# Mutating a nanobody against a Burkholderia contaminans PAAR protein

The target was a PAAR domain-containing protein from Burkholderia contaminans.

Target sequence: MQDIVCEGDMTDHGGVVMQGFANSDLNGRKIAGLGHLVSCPKCKGVFPIAEGSPSYDIDGVPVALHNMKTSCGASLIAGGSHGSVG

Starting nanobody, numbered sequentially along the chain: QVQLVESGGGSVQAGGSLRLSCAASGNVRLLKSMGWFRQGPGKEREGVASIILRDGSTYYTDSVKGRFTISQDNAKNTIYLQMNSLKPEDTAMYFCAGLAVNVYGPLEPNHYLYWGRGTQVTVSS

Here is the predicted structure of the unmutated complex.
């Protein structure tokens, strides 16, 4: 079981998830998915989430889960109170 | 999973024209925009042109405005780059790229998730 990543969650590079689905949230924070942008101070830029759930999507876009990677190689850290899939 | 395949590259004399194509396959419904990027010898990859697939809005880097035109054929999941009045400085590997979300920087390479292998364009004097 893996926790859902939302806008505002951090990465192991010290980055922050900057985007999520406009109309799909958990506890007031937008759910993040494949392609949503993540800041990265280590890699000095903004990079998309590069992985998503094989089973759960919103409008055809896979939902991002804990430990999935951004395109710069950072691992997403779910905040733990968002809910989970699996 | 989206795959992007470029074609149409080649060699041409300065002042000539080329038309690049990029066909998307796989889960193409994920794509919100597509674009063309290029990397010349010893240079960083730069945005050339991009298009928002839903509404056809286009973006161009300054050095190609008036010479290059990006377009789309949604029935074929394909975008094109018509390159006119080519100059030697347009020589580069040209890459097709795709984006799955709303864009903040439509010509920023780091924002694009899907990439083709590239097609070489060489413009001789």

All structures here were computed rather than measured, so every effect on binding is a prediction too.

## Design 1: R29A, L30F, Y104W

In the starting nanobody, the first template, CDR1 Arg29 grazed target Gly60, and Leu30 grazed target Leu34, Gly60, Val61 and Pro62. CDR3 Tyr104 brushed target Gln19 and Leu37. The triple mutant was probably a worse binder. It could not be placed reliably on the target, so there were no contacts to explain the loss.

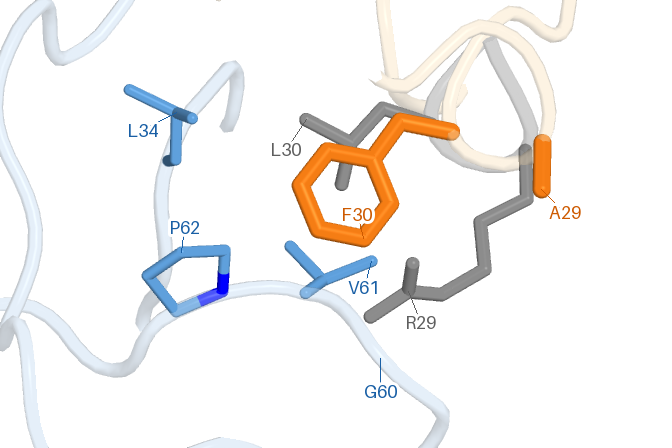
L30F and R29A near target Leu34, Gly60, Val61 and Pro62, with old side chains gray, new ones orange and target residues blue. The close-ups each come from a single predicted structure, whose polar contacts are dashed; the text goes by what most predictions agree on, which may be fewer bonds.

## Design 2: Y104H, N110M

Both mutations lay in CDR3, where Tyr104 made only glancing contact but Asn110 rested against target Phe47. Introducing them lowered predicted affinity. No dependable pose emerged. Replacing a short amide with a longer, flexible methionine may have spoiled the fit at Phe47, although Y104H could also have been responsible.

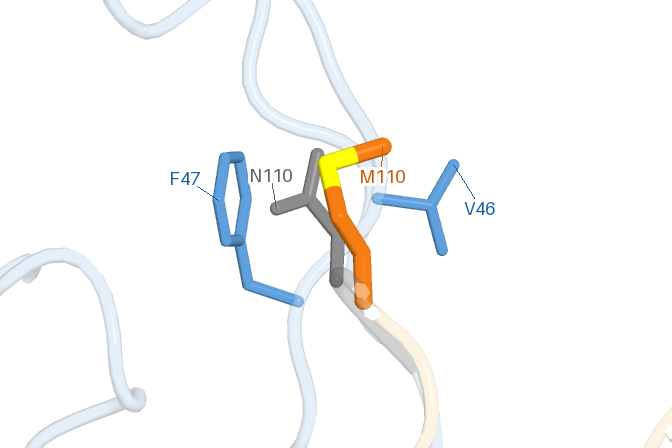
N110M beside target Val46 and Phe47.

## Design 3: A100L, N110G, Y114F

In the template's CDR3, Ala100 skimmed target Leu34 and Gly35, Asn110 lay against target Phe47, and Tyr114 just reached target Leu34. Per the model, binding moved downward. The binding geometry became uncertain. Glycine removes a side chain and loosens the backbone, which made N110G a plausible but unproven culprit.

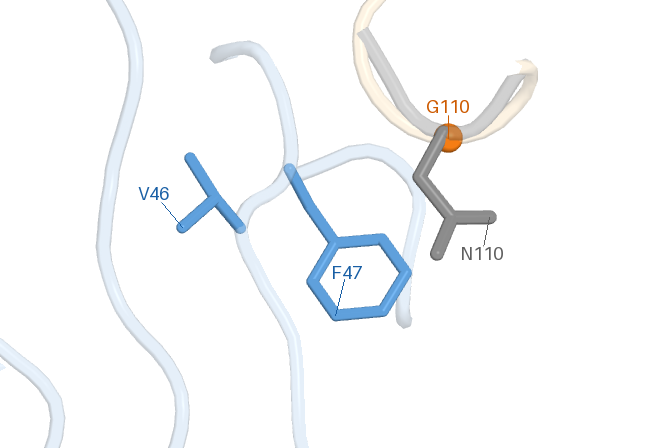
N110G beside target Val46 and Phe47.

## Design 4: R54K, V101T

CDR2 Arg54 had no consistent partner, while CDR3 Val101 packed against target Gly35 and His36. With both mutations in the sequence, expected affinity was about unchanged, and the template was kept.

Threonine, branched like valine, preserved that packing and added a hydrogen bond to target Gln19. The backbone of binder Asn102 also bonded to Gln19, and binder Tyr104 settled against target Met18. The new hydrogen bonds may only have repaid the cost of taking polar groups out of water.

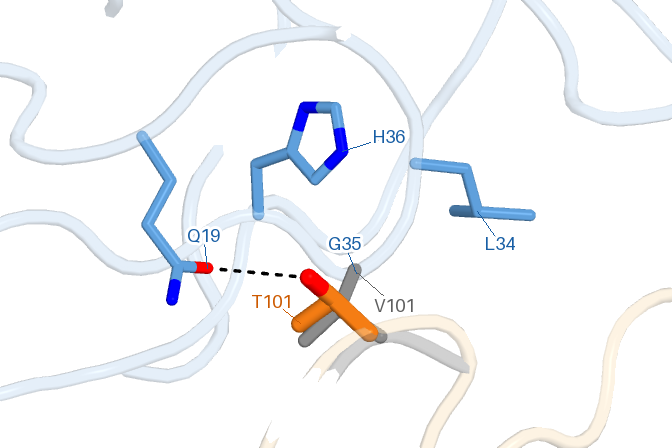
V101T among target Gln19, Leu34, Gly35 and His36.

## Design 5: N27H, L30M

In CDR1, Asn27 made no lasting contact, and Leu30 sat loosely by target Leu34 and the Gly60 to Pro62 loop. This was probably a neutral change, and it was not carried forward. Met30 packed against target Leu34 and Pro62, binder Leu99 picked up target Gly35, and His27 stayed free. Methionine seemed an adequate substitute for leucine, being similarly sized and nonpolar.

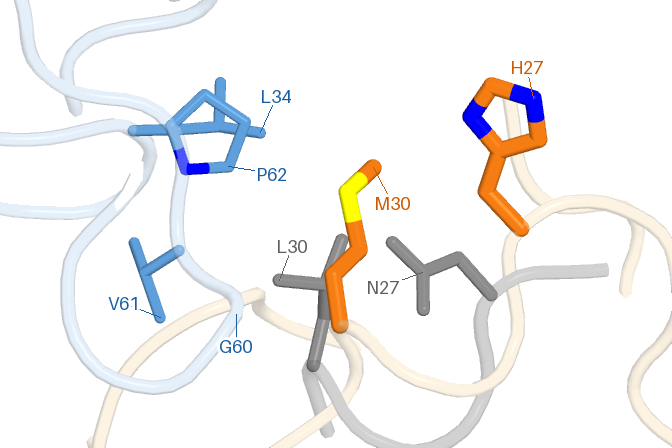
L30M and N27H with target Leu34, Gly60, Val61 and Pro62.

## Design 6: Y104E

This mutation replaced the CDR3 tyrosine that lightly touched target Gln19 and Leu37. Introducing it raised predicted affinity, and the design became the template. Glu104 had no stable contact with the target, so the contacts did not explain the gain. A charged side chain may simply have suited an exposed position better than an aromatic ring.

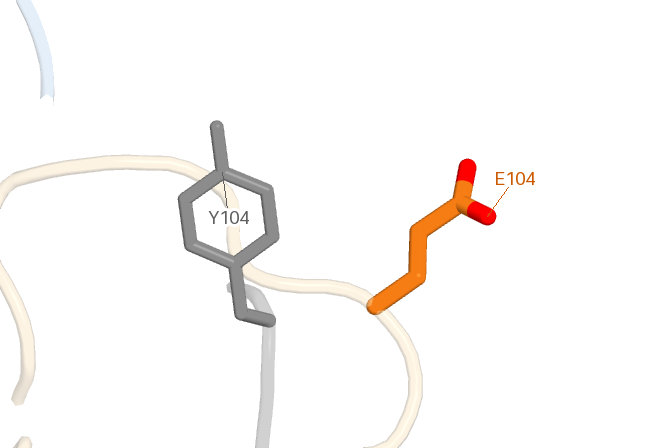
Y104E, with the old binder laid onto the new pose and no target residue close enough to draw.

## Design 7: L30F, N110L, L113F

CDR3 Leu113 nestled against target Leu34, Pro48 and Ala50, binder Asn110 met target Phe47, and binder Leu30 still made only light contacts. Modelled binding fell far below the template's, and no trustworthy pose remained. All three replacements were hydrophobic, so greasiness alone was apparently not enough. Phenylalanine may have been too bulky at 113, though that mutation was not isolated.

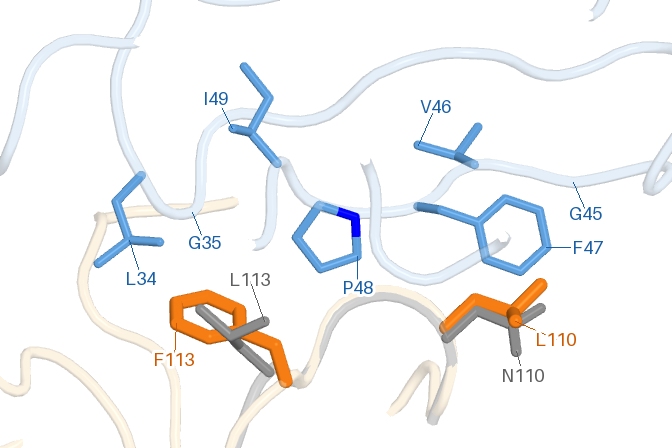
L113F and N110L, with the variant laid onto the earlier pose, near target Leu34, Val46, Phe47 and Pro48.

## Design 8: L30W, L113V

Binder Leu30, at the edge of target Leu34 and the Gly60 loop, grew larger, while binder Leu113, on target Leu34, Pro48 and Ala50, shrank. Once both were in, predicted affinity was much lower. The complex could not be modelled with confidence. Valine might have fallen short of the nonpolar patch, or tryptophan might have crowded the loop.

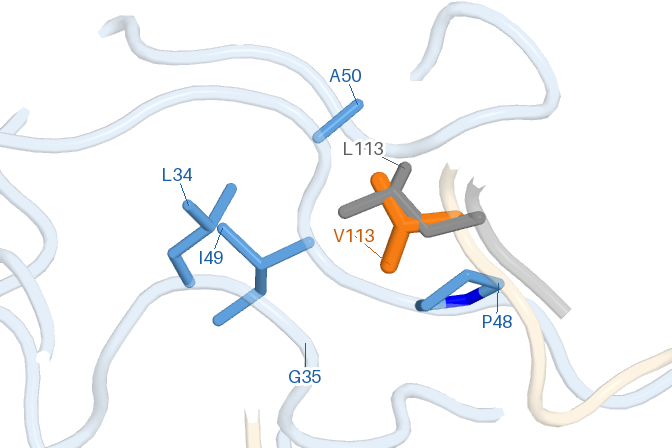
L113V facing target Leu34, Pro48, Ile49 and Ala50.

## Design 9: L30S, Y112S

Serines replaced two lightly engaged residues: CDR1 Leu30, by the target's Gly60 loop, and CDR3 Tyr112, which grazed target Pro48. The result was probably a far worse binder, with no reliable placement on the target. Either original side chain could have mattered more than its contacts suggested, perhaps by supporting the shape of its own loop.

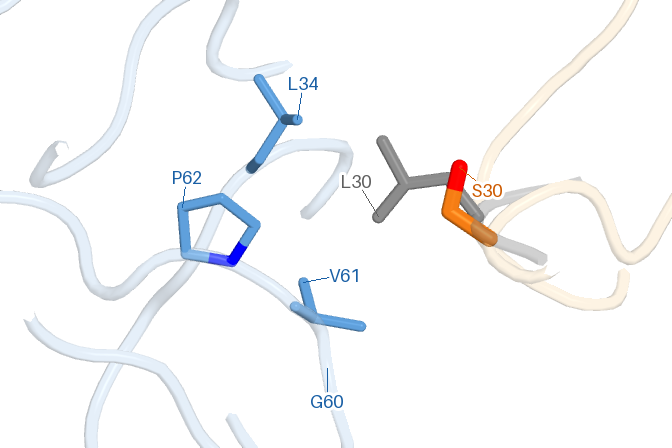
L30S, with the variant laid onto the earlier pose, near target Leu34, Gly60, Val61 and Pro62.

## Design 10: R29T, L113V

In this template, binder Arg29 had no regular contact, whereas binder Leu113 covered target Leu34, Pro48 and Ala50. Introducing the pair sharply lowered predicted affinity and left the pose unresolved. L113V had now accompanied a large loss with two different partners, which suggested that leucine's extra reach mattered.

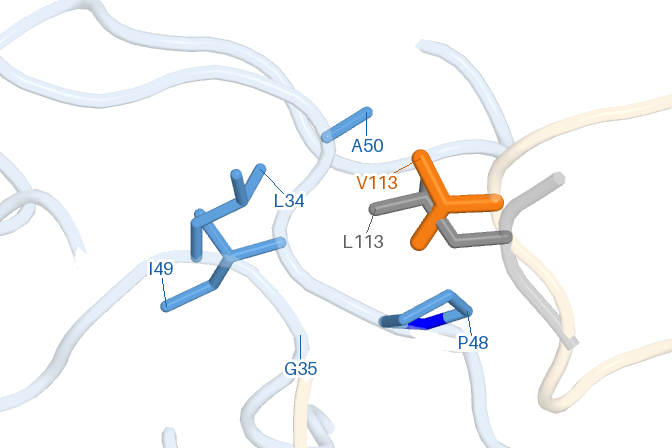
L113V with target Leu34, Gly35, Pro48 and Ala50.

## Design 11: A100L, P106S

In CDR3, Ala100 only skimmed target Leu34 and Gly35, and Pro106 had no steady partner. Per the model, binding moved strongly upward, and both mutations entered the template.

Leu100 now packed against target Leu34 and Gly35, while Ser106 stayed unengaged. Binder Val101 traded target Gly35 for Gln19 and Leu37. Leucine probably filled space that alanine had left open, although removing the proline may also have helped the loop settle. A100L had been part of the loss in design 3, so its companions or the template evidently mattered.

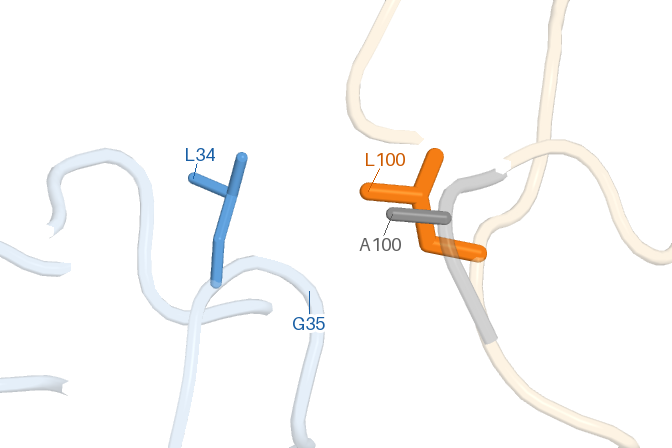
A100L against target Leu34 and Gly35.

## Design 12: S33I, N102D

CDR1 Ser33 had no persistent target contact, and CDR3 Asn102 brushed target Gln19. With these mutations in place, expected affinity was higher, and the design became the template. Neither Ile33 nor Asp102 touched the target consistently. An indirect effect on loop shape or charge was possible, but the contacts offered no explanation.

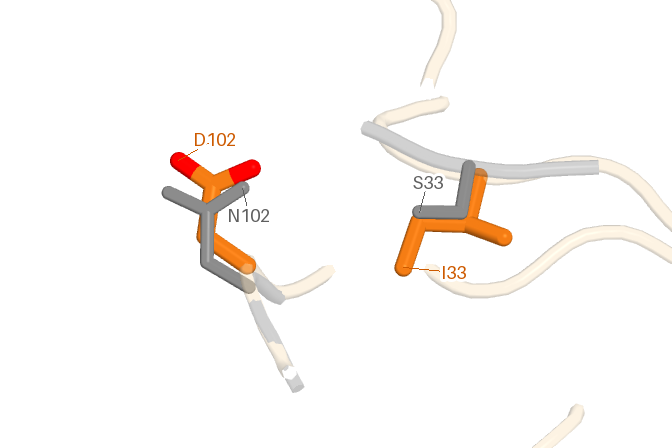
N102D and S33I, with no target residue near enough to draw.

## Design 13: Y112N, L113I

Of these CDR3 neighbours, Tyr112 just reached target Pro48, and Leu113 sat on target Leu34, Pro48 and Ala50. The double mutant was probably a much worse binder, and it had no credible pose. Isoleucine matches leucine in size but branches next to the backbone, as valine does, so shape may have mattered at 113. Losing Tyr112, as in design 9, was an equally reasonable explanation.

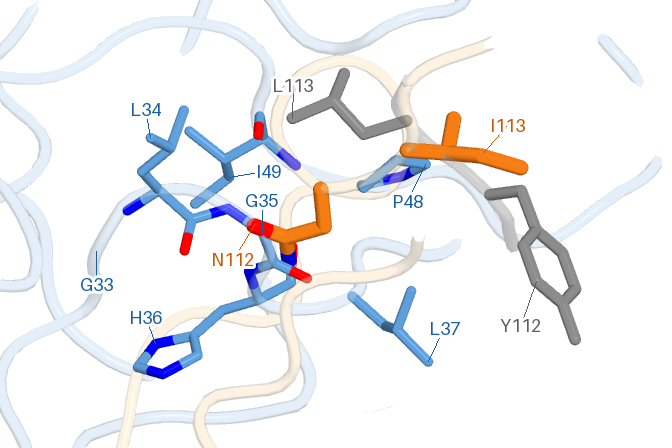
L113I and Y112N, with the variant laid onto the earlier pose, near target Leu34, Gly35, Leu37 and Pro48.

## Design 14: R29L, Y114K

CDR1 Arg29 now grazed target Asp59 and Gly60, and CDR3 Tyr114 grazed target Leu34. Introducing these mutations greatly lowered computed affinity. Neither new residue held a contact, although binder Val101 regained target Gly35. The design may have lost an attraction between arginine and Asp59, or the tyrosine's support for CDR3.

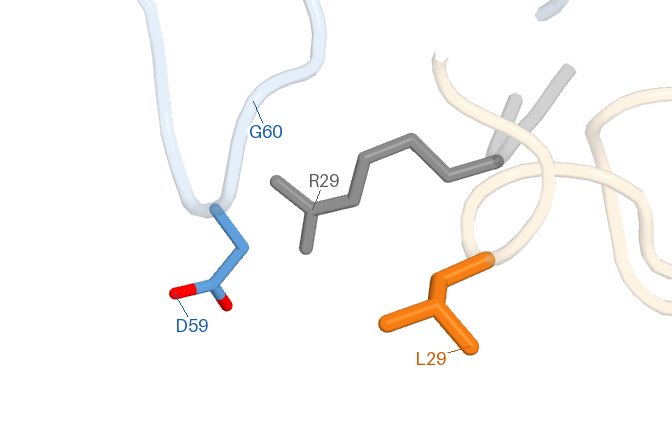
R29L near target Asp59 and Gly60.

## Design 15: L30D, N110D

In the template, binder Leu30 packed against target Val61, and binder Asn110 against target Phe47. According to the model, binding dropped steeply. Asp30 only brushed target Asp59, Gly60 and Val61, while Asp110 stayed on Phe47. Charge was a likely problem at either site, since one carboxylate approached an acidic residue and the other lay against a nonpolar ring.

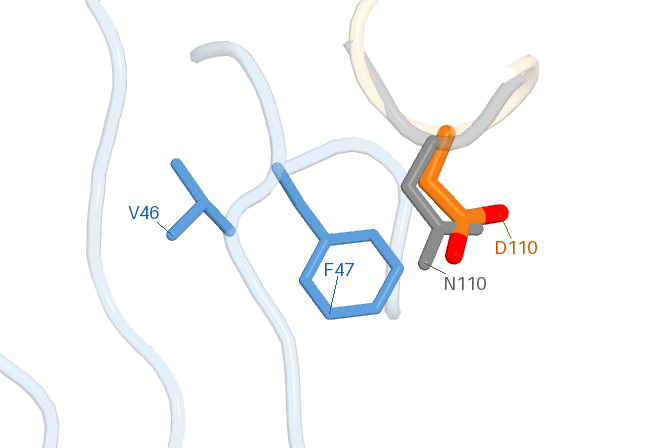
N110D beside target Val46 and Phe47.

## Design 16: L30N, V101P

CDR1 Leu30 rested on target Val61, and CDR3 Val101 on target Gln19, His36 and Leu37. Once both were replaced, predicted affinity was far lower.

Asn30 hydrogen bonded to the backbone of target Gly60 and packed against Gly60 and Val61. Pro101 lay on target Gly35 and His36, giving up Gln19 and Leu37. The added hydrogen bond apparently could not offset the lost nonpolar packing or proline's constraint on the backbone.

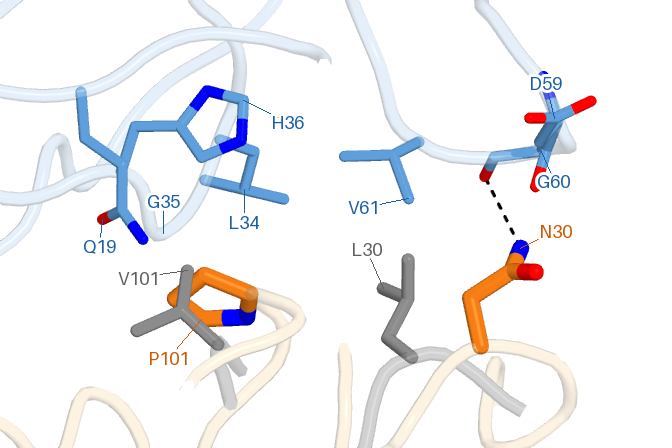
V101P and L30N with target Gln19, Gly35, His36, Gly60 and Val61.

## Design 17: I52R, V103I, H111I

CDR2 Ile52 had no steady partner. In CDR3, Val103 brushed target Gln19 and Leu37, and His111 packed against target Leu37 and Val46. This was probably a better binder, and all three mutations were kept.

Ile111 held the same two partners, while Arg52 and Ile103 made no lasting contact. An aliphatic side chain plausibly matched leucine and valine better than polar histidine did, but H111I was never tested alone.

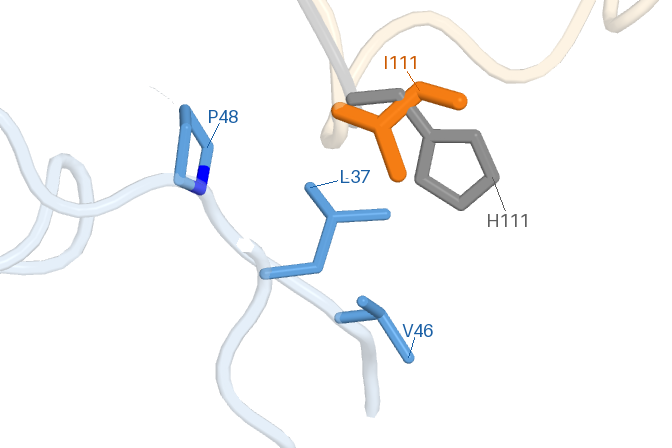
H111I with target Leu37, Val46 and Pro48.

## The final design

Design 17 was the best overall, with a confidently modelled interface and far better predicted binding than the start. It carried S33I, I52R, A100L, N102D, V103I, Y104E, P106S and H111I.

Final sequence: QVQLVESGGGSVQAGGSLRLSCAASGNVRLLKIMGWFRQGPGKEREGVASIRLRDGSTYYTDSVKGRFTISQDNAKNTIYLQMNSLKPEDTAMYFCAGLLVDIEGSLEPNIYLYWGRGTQVTVSS

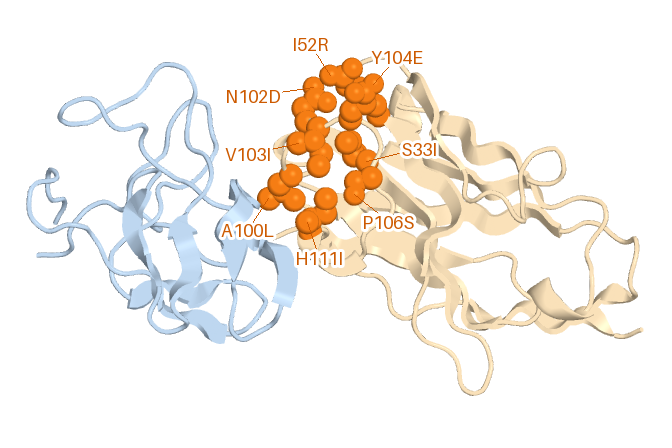
The whole final complex, with the target pale blue, the binder pale orange and side chains that differ from the start as orange spheres.

## What this target wants from a binder

The predictions favored a mostly nonpolar CDR3 surface laid across the target's strands and adjoining loops. Binder Leu100 covered target Leu34 and Gly35, Val101 met His36 and Leu37, Ile111 met Leu37 and Val46, and Leu113 spanned Leu34, Pro48 and Ala50. Binder Asn110 supplied a neutral amide against target Phe47, and CDR1 Leu30 added packing on target Val61.

They favored keeping leucine at binder position 113 and asparagine at 110, since every design that changed either fared worse, though always alongside other mutations. Position 101 suited a small branched side chain, with threonine tolerated. Position 30 suited a medium nonpolar one, leucine or methionine, while designs with aromatic, polar or acidic residues there lost ground. Off the contact surface, glutamate was preferred to tyrosine at 104, the only mutation tested alone.

The predictions also argued for caution about proline at 101 and about replacing binder Arg29, Tyr112 or Tyr114, despite their light contacts. Overall they favored well-fitted aliphatic packing, and no design that added hydrogen bonds to the target improved on its template.